Scientist: The binder covers a mostly helical patch on a TNase-like domain-containing protein from an unclassified Limnohabitans.

The target sequence is MNKLIATFFLLFSCAIEAGTLQGKVVGVADGDSLTILDEHKIRLQGIDAPEKAQAFGQKSKQSLYRLAHNKQATVEFQKKDKNGRTVGKVTVNGTDICLEQIKLGMAWHYKQFESEQPKQDRIYYQQAELAAKAQALGIWKDQNSTPPWEFRKQTK

The starting binder is DEDEDEDEDEDEDESDREREEFREILAEFLLMALILLQNGGDNEYTRRIIQEIIEFLKQLAKANDDENRPLIDALIAILEALLARLRR

The two are predicted to dock like this:
């Protein structure tokens, strides 16, 4: 009578690599990393902030702290990285704070993971980076600023 | 009595907003170049930023083979002409 059930169970396996998390921001590690409720570590998608040892490292962290700390965040994510962090777009009060870090000159647009970023966001983030450069905001006050991915290669 | 099932109108309105937003993005690139030259003047750094804008627009043109392509190409041509006038 009920032979059909076993076949359909295999078809309803959900991929859980994409999703949405919501929670209060309880920690900010640096300019592109934060922690939400129950120790969920979040990597801000599409940006790369200065390293702690780089110029603007502390200012970039303080900027993200002002944008996010003790506030309710929504994280739209596609995957976790090699360190177990959820990589996603973080929204606070309707504002994309990944994009805000770029607009303020507190982070680079990070193109290495660009294929996972929505096409429209890639355009917005690149435009925001060029605008911050044009206005000499934050990290762009130094016309010869080293991006963090190059800084990491030099300090290995 | 009103029509209750106007799904096509919503799709057209969203598509129109996306095209308008895209054109606004393109206009902002031209404005950035003009502001750079007005405030920063003609120097190697300013020309490098304008060249970065041109390179991004070329990538965008390759990704867009629709009604936006001619506008992207026109903006590229304007910025390239601007750089040529600034050369030594």
């Amino acid at each position: 009578m009920n032979k059909l059930i076993a076949t359909f169970f295999l078809l309803f396996s959900c991929a859980i690599e994409a999703g949405t998390l919501q929670g209060k921001v309880v920690g900010v590690a640096d300019g592109d990393s934060l922690t939400i409720l129950d120790e969920h570590k979040i990597r801000l998608q599409g940006i790369d902030a200065p390293e702690k040892a780089q110029a603007f490292g502390q200012k970039s962290k303080q900027s993200l702290y002002r944008l996010a700390h003790n506030k309710q965040a929504t994280v739209e994510f596609q995957k976790k990285d090699k360190n177990g962090r959820t990589v996603g777009k973080v929204t606070v009060n309707g504002t994309d704070i990944c994009l805000e870090q770029i607009k303020l000159g507190m982070a680079w647009h990070y193109k290495q993971f660009e294929s996972e970023q929505p096409k429209q966001d890639r355009i917005y983030y690149q435009q925001a980076e060029l605008a911050a450069k044009a206005q000499a905001l934050g990290i762009w006050k130094d016309q010869n600023s080293t991006p963090p991915w190059e800084f990491r290669k030099q300090t290995k | 009595d009103e029509d209750e099932d106007e799904d096509e109108d919503e799709d057209e309105d969203e598509s129109d907003r996306e095209r308008e937003e895209f054109r606004e993005i393109l206009a902002e690139f031209l404005l950035m170049a003009l502001i750079l030259l007005q405030n920063g003047g003609d120097n190697e750094y300013t020309r490098r930023i304008i060249q970065e804008i041109i390179e991004f627009l070329k990538q965008l043109a390759k990704a867009n083979d629709d009604e936006n392509r001619p506008l992207i190409d026109a903006l590229i041509a304007i910025l390239e002409a601007l750089l040529a006038r600034l050369r030594r």

What does that patch offer?

Colleague: Hydrophobic Ile123, Leu130, Ala131 and Ala134, among polar Gln126, Gln127 and Lys133, facing the binder's first two helices. Residues numbered above 100 are the target's; the rest are the binder's. All structures and binding outcomes here are predicted, not measured.

Scientist: The reference is the best design so far, initially the start. Its Glu28 hydrogen-bonds to target Gln127, and Ile49 rests against Lys133. Does E28D/I49E strengthen or weaken the complex?

Colleague: It weakens the predicted complex. Asp28 keeps the hydrogen bond and Glu49 adds a salt bridge to Lys133, but Ile25 loses Gln127. An extra charge pair evidently guarantees nothing.

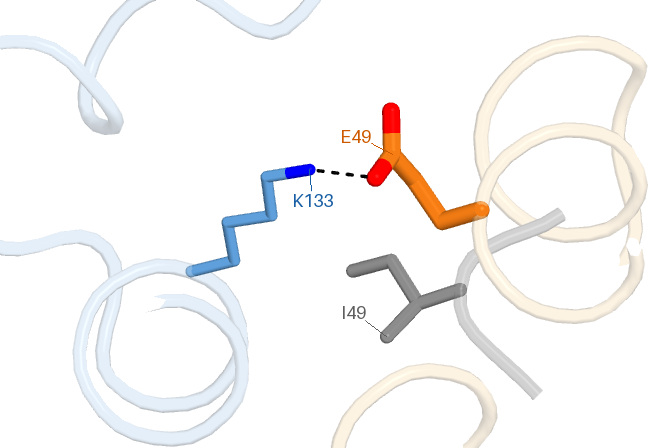
I49E beside target Lys133, with the old side chain gray, the new one orange and target residues blue. In every panel, a dashed line is a polar contact in that particular model; the discussion ignores those that don't recur across predictions.

Scientist: Glu21 hydrogen-bonds to target Tyr124, Glu28 to Gln127, Leu36 touches Ala134, and Glu52 pairs with Lys133. Would E21Y/E28T/L36Q/E52K lose grip?

Colleague: Yes, its predicted grip loosens drastically, leaving no reliable placement. Lys52 might repel Lys133, but four edits share the blame.

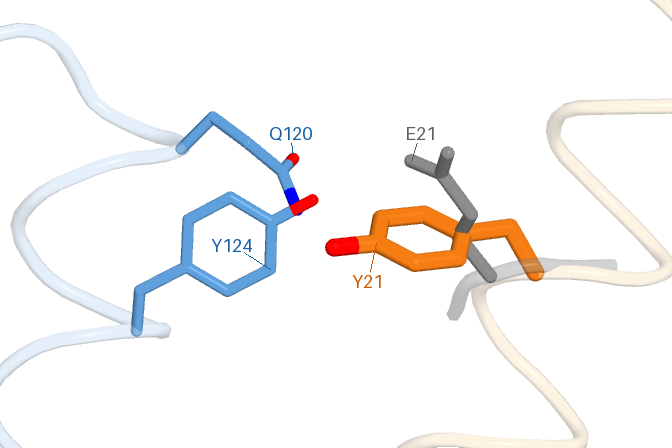
E21Y near target Gln120 and Tyr124, overlaid on the reference pose.

Scientist: Phe29 lies against target Gln127 and Leu130, and Ile53 against Leu130. True or false: F29I/I53M binds less tightly than the reference.

Colleague: False; it is predicted to bind more tightly and becomes the reference. Ile29 makes no lasting contact, while Met53 keeps Leu130. Perhaps less bulk and a flexible methionine fit better there, though the contacts don't explain the gain.

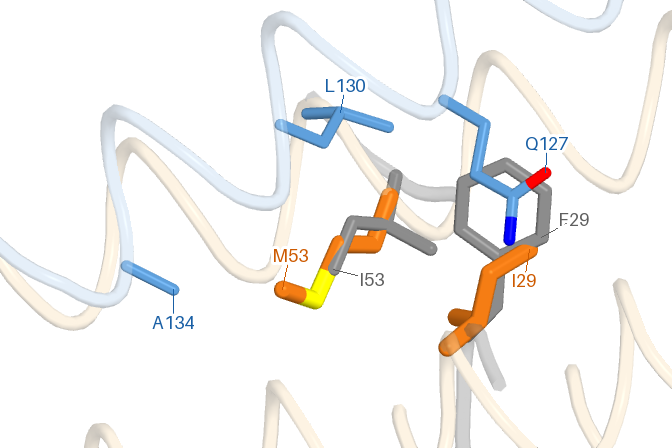
F29I/I53M with target Gln127, Leu130 and Ala134.

Scientist: Met32 touches target Ala131, and Glu52 bridges to Lys133. Explain what M32F/E52D does to binding.

Colleague: It impairs predicted binding. Phe32 also reaches Gln135 and Asp52 keeps the bridge, but Glu28 stops packing against Gln127. The rigid ring or the shorter acid may shift the fit.

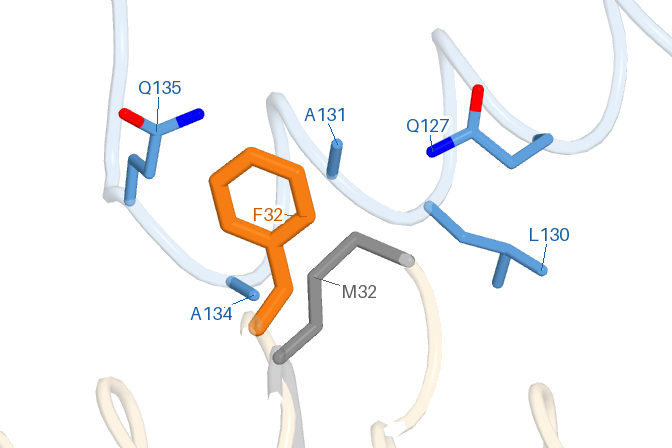
M32F with target Ala131, Ala134 and Gln135.

Scientist: Ile49 still rests against target Lys133. Does I49V improve complementarity?

Colleague: Yes, predicted binding improves, and this is the new reference. Val49 keeps that contact, and Tyr45 gains a hydrogen bond to the Lys133 backbone. Removing one carbon may let the helix settle closer.

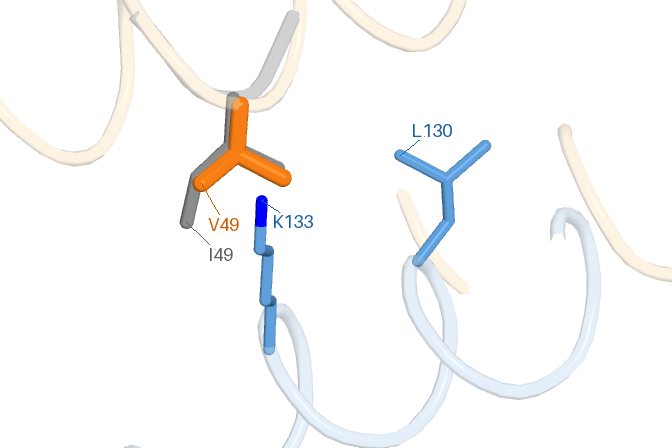
I49V beside target Leu130 and Lys133.

Scientist: Glu21 now only grazes target Tyr124, while Glu52 pairs with Lys133. Does E21G/E52R hold on as well as before?

Colleague: No, its predicted hold is far poorer, with no dependable pose. Arginine would put a positive charge beside Lys133, and glycine could also destabilize the first helix.

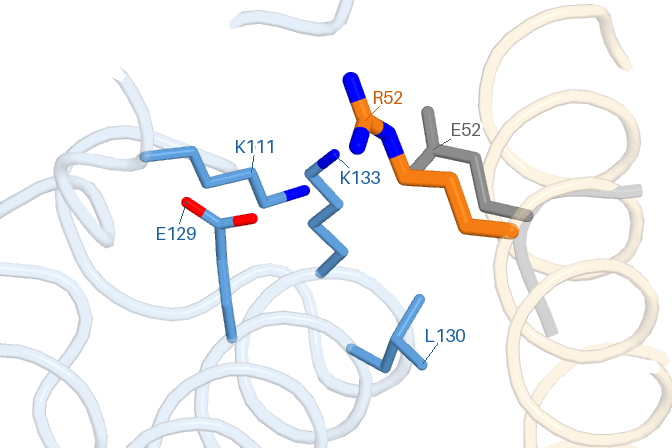
E52R near target Glu129 and Lys133, overlaid on the reference pose.

Scientist: Take that lightly touching Glu21 alone. Does E21Q strengthen or weaken the complex?

Colleague: Neither, in the prediction, so the reference stays. Gln21 has no consistent target contact, which suggests this position's charge matters little.

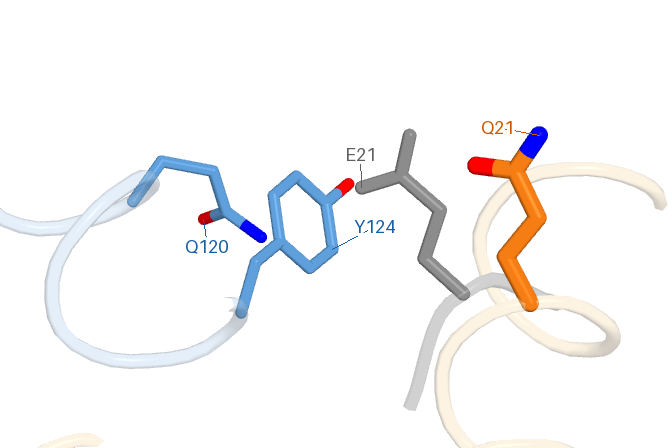
E21Q near target Gln120 and Tyr124.

Scientist: And Glu52 alone, the partner of target Lys133? Would E52N lose grip?

Colleague: Yes, its predicted grip loosens severely, and no convincing pose remains. Asparagine is shorter and neutral, so it cannot form the salt bridge. This single edit suggests the acid is an anchor, and its loss could explain the earlier lysine and arginine results.

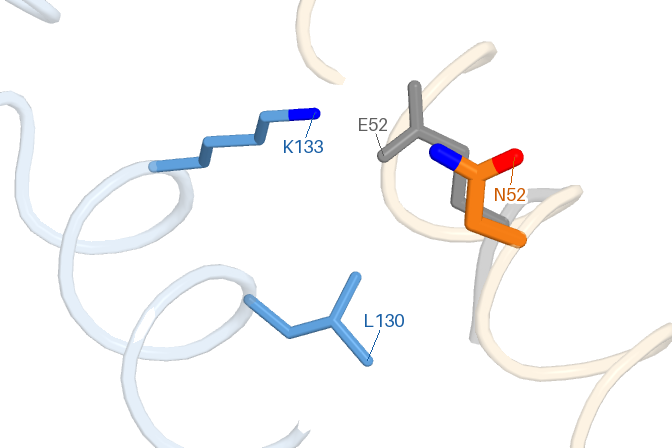
E52N near target Leu130 and Lys133, overlaid on the reference pose.

Scientist: Glu28 lies against target Gln127, and Met53 against Leu130. True or false: E28L/M53I binds less tightly.

Colleague: True, much less tightly by prediction. Leu28 just brushes Gln127, Ile53 keeps Leu130, and Met32 loses Gln135. Leucine cannot hydrogen-bond through its side chain, and branched isoleucine may fit less well than methionine; either could contribute.

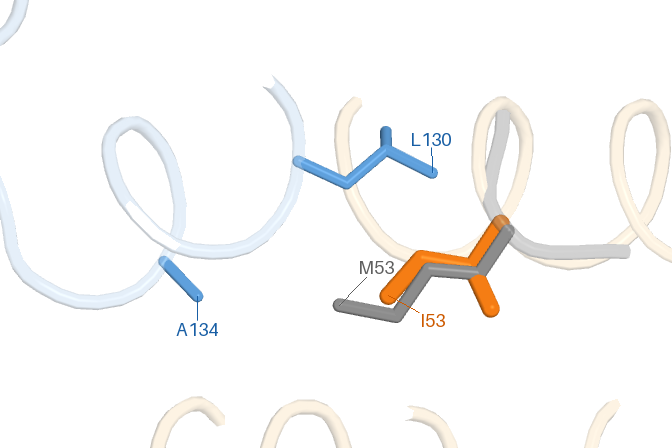
M53I with target Leu130 and Ala134.

Scientist: Glu28 meets target Gln127, and Ile35 skims Ala134. Explain what E28L/I35N does.

Colleague: It impairs predicted binding. Leu28 packs against Gln127, while Asn35 makes no stable contact. Both leucine variants fall behind, hinting that glutamate suits this polar neighbor better, though neither isolates the edit.

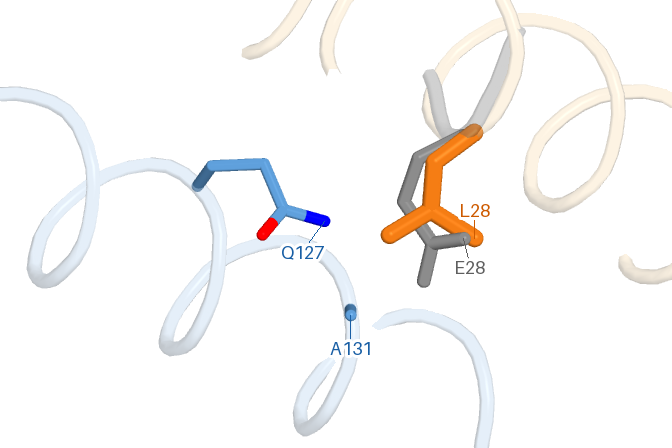
E28L beside target Gln127 and Ala131.

Scientist: Glu21 grazes target Tyr124. Tyr45 touches Gln143 and hydrogen-bonds to the Lys133 backbone, Arg48 bonds to the Gln143 backbone, and Glu52 bridges to Lys133. Does E21L/Y45F/R48S/E52K improve complementarity?

Colleague: No, predicted binding worsens sharply, and the placement becomes uncertain. Losing the acid at 52 may suffice, although the tyrosine hydroxyl and arginine's long reach also disappear.

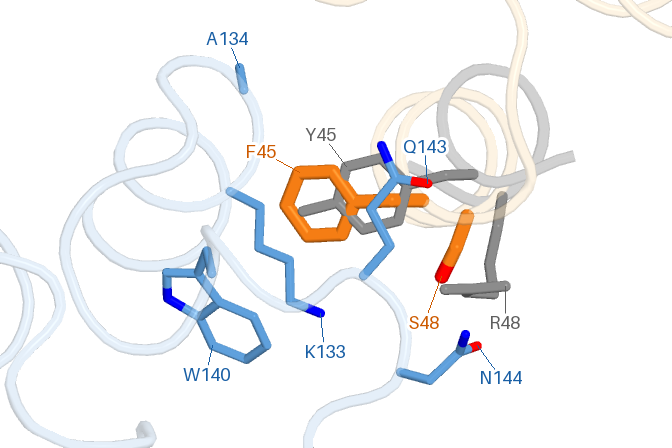
Y45F/R48S near target Lys133, Trp140 and Gln143, overlaid on the reference pose.

Scientist: Glu28 contacts target Gln127, Arg48 the Gln143 backbone, Val49 Lys133, and Leu60 Ile123. Does E28R/R48K/V49I/L60I hold on as well?

Colleague: No, it is predicted to hold less well. Arg28 and Ile49 keep their partners, but Lys48 loses its bond and Ile60 scarcely reaches Ile123. Tyr45's backbone bond goes too, consistent with valine allowing a closer approach.

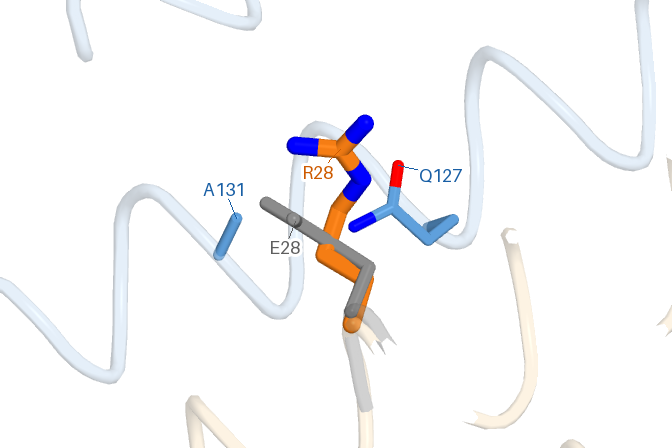
E28R beside target Gln127 and Ala131.

Scientist: Asp16 and Leu26 make no regular target contact, Asn39 brushes Ala134, and the loop residue Asp42 brushes Gln143. Does D16E/L26A/N39K/D42R strengthen or weaken the complex?

Colleague: It strengthens the predicted complex and becomes the reference. None of the new residues holds a target contact. Ile29 now meets Leu130, while Tyr45 loses its backbone bond, so that bond seems dispensable. The benefit may be indirect, and no single edit can be credited.

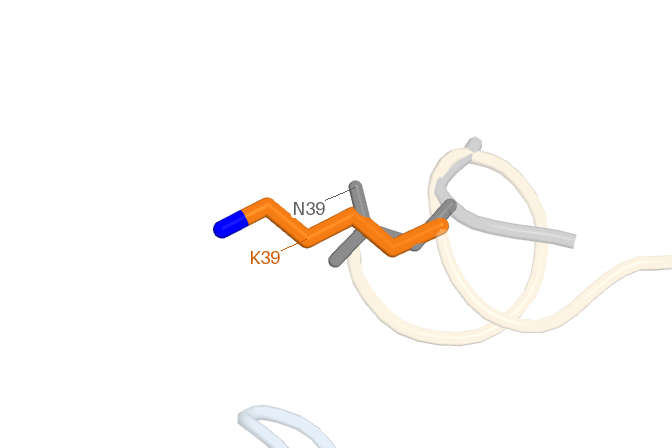
N39K, with the earlier binder overlaid on the new pose and no target residue close enough to draw.

Scientist: Phe56 spans target Ile123, Gln126, Gln127 and Leu130. Would F56T lose grip?

Colleague: Yes, its predicted grip loosens greatly. Thr56 reaches only Gln126 and Leu130. Elsewhere, Glu28 loses its hydrogen bond, Ile29 loses Leu130 and Met32 loses Gln135. The broad ring probably fills space that threonine cannot, steadying both helices on the target.

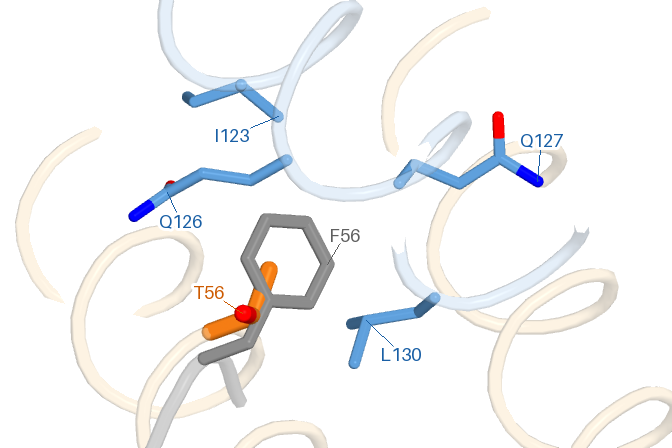
F56T with target Ile123, Gln126, Gln127 and Leu130.

Scientist: Phe22 and Arg48 have no persistent target contact here. Met32 covers Ala131, Ala134 and Gln135, and Gln59 hydrogen-bonds to Gln126. True or false: F22E/M32A/R48E/Q59D binds less tightly.

Colleague: False; predicted binding is roughly equal, and the reference stays. Ala32 keeps only Ala131, and Glu22, Glu48 and Asp59 have no steady partners. Glu21's packing and Glu28's hydrogen bond also go. Ile29 gains Gln127 and Lys39 bonds to the Gln135 backbone, which may compensate.

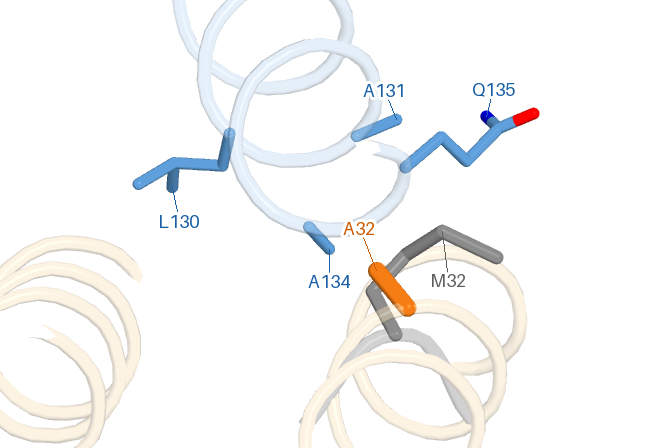
M32A with target Leu130, Ala131, Ala134 and Gln135.

Scientist: Which design comes out best overall?

Colleague: The one carrying D16E/L26A/F29I/N39K/D42R/I49V/I53M. Its predicted binding is far better than the start's, with a confidently modelled interface.

Its sequence is DEDEDEDEDEDEDESEREREEFREIAAEILLMALILLQKGGRNEYTRRVIQEMIEFLKQLAKANDDENRPLIDALIAILEALLARLRR

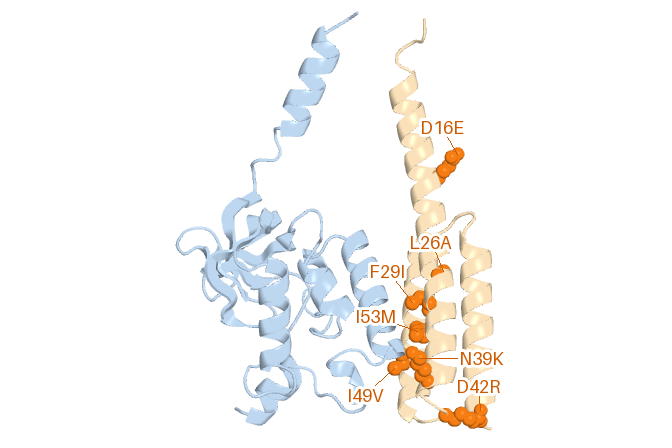
The final complex, target pale blue and binder pale orange, with side chains that differ from the start as orange spheres.

Scientist: So what does this target want from a binder?

Colleague: Single edits give the clearest guidance. The predictions favor an acid at binder position 52, preferably glutamate, facing target Lys133; a large hydrophobic side chain like Phe56 across Ile123, Gln126, Gln127 and Leu130; and compact valine at 49.

With less certainty, they favor Ile29 and Met53 together around Leu130, Glu28 beside Gln127, and Leu60 against Ile123. Position 21 tolerates glutamine, and the contacts of Met32 and Gln59 appear replaceable. The predictions argue against a neutral or positive residue at 52, shrinking 56 to a small polar side chain, and assuming that an added contact means a better fit.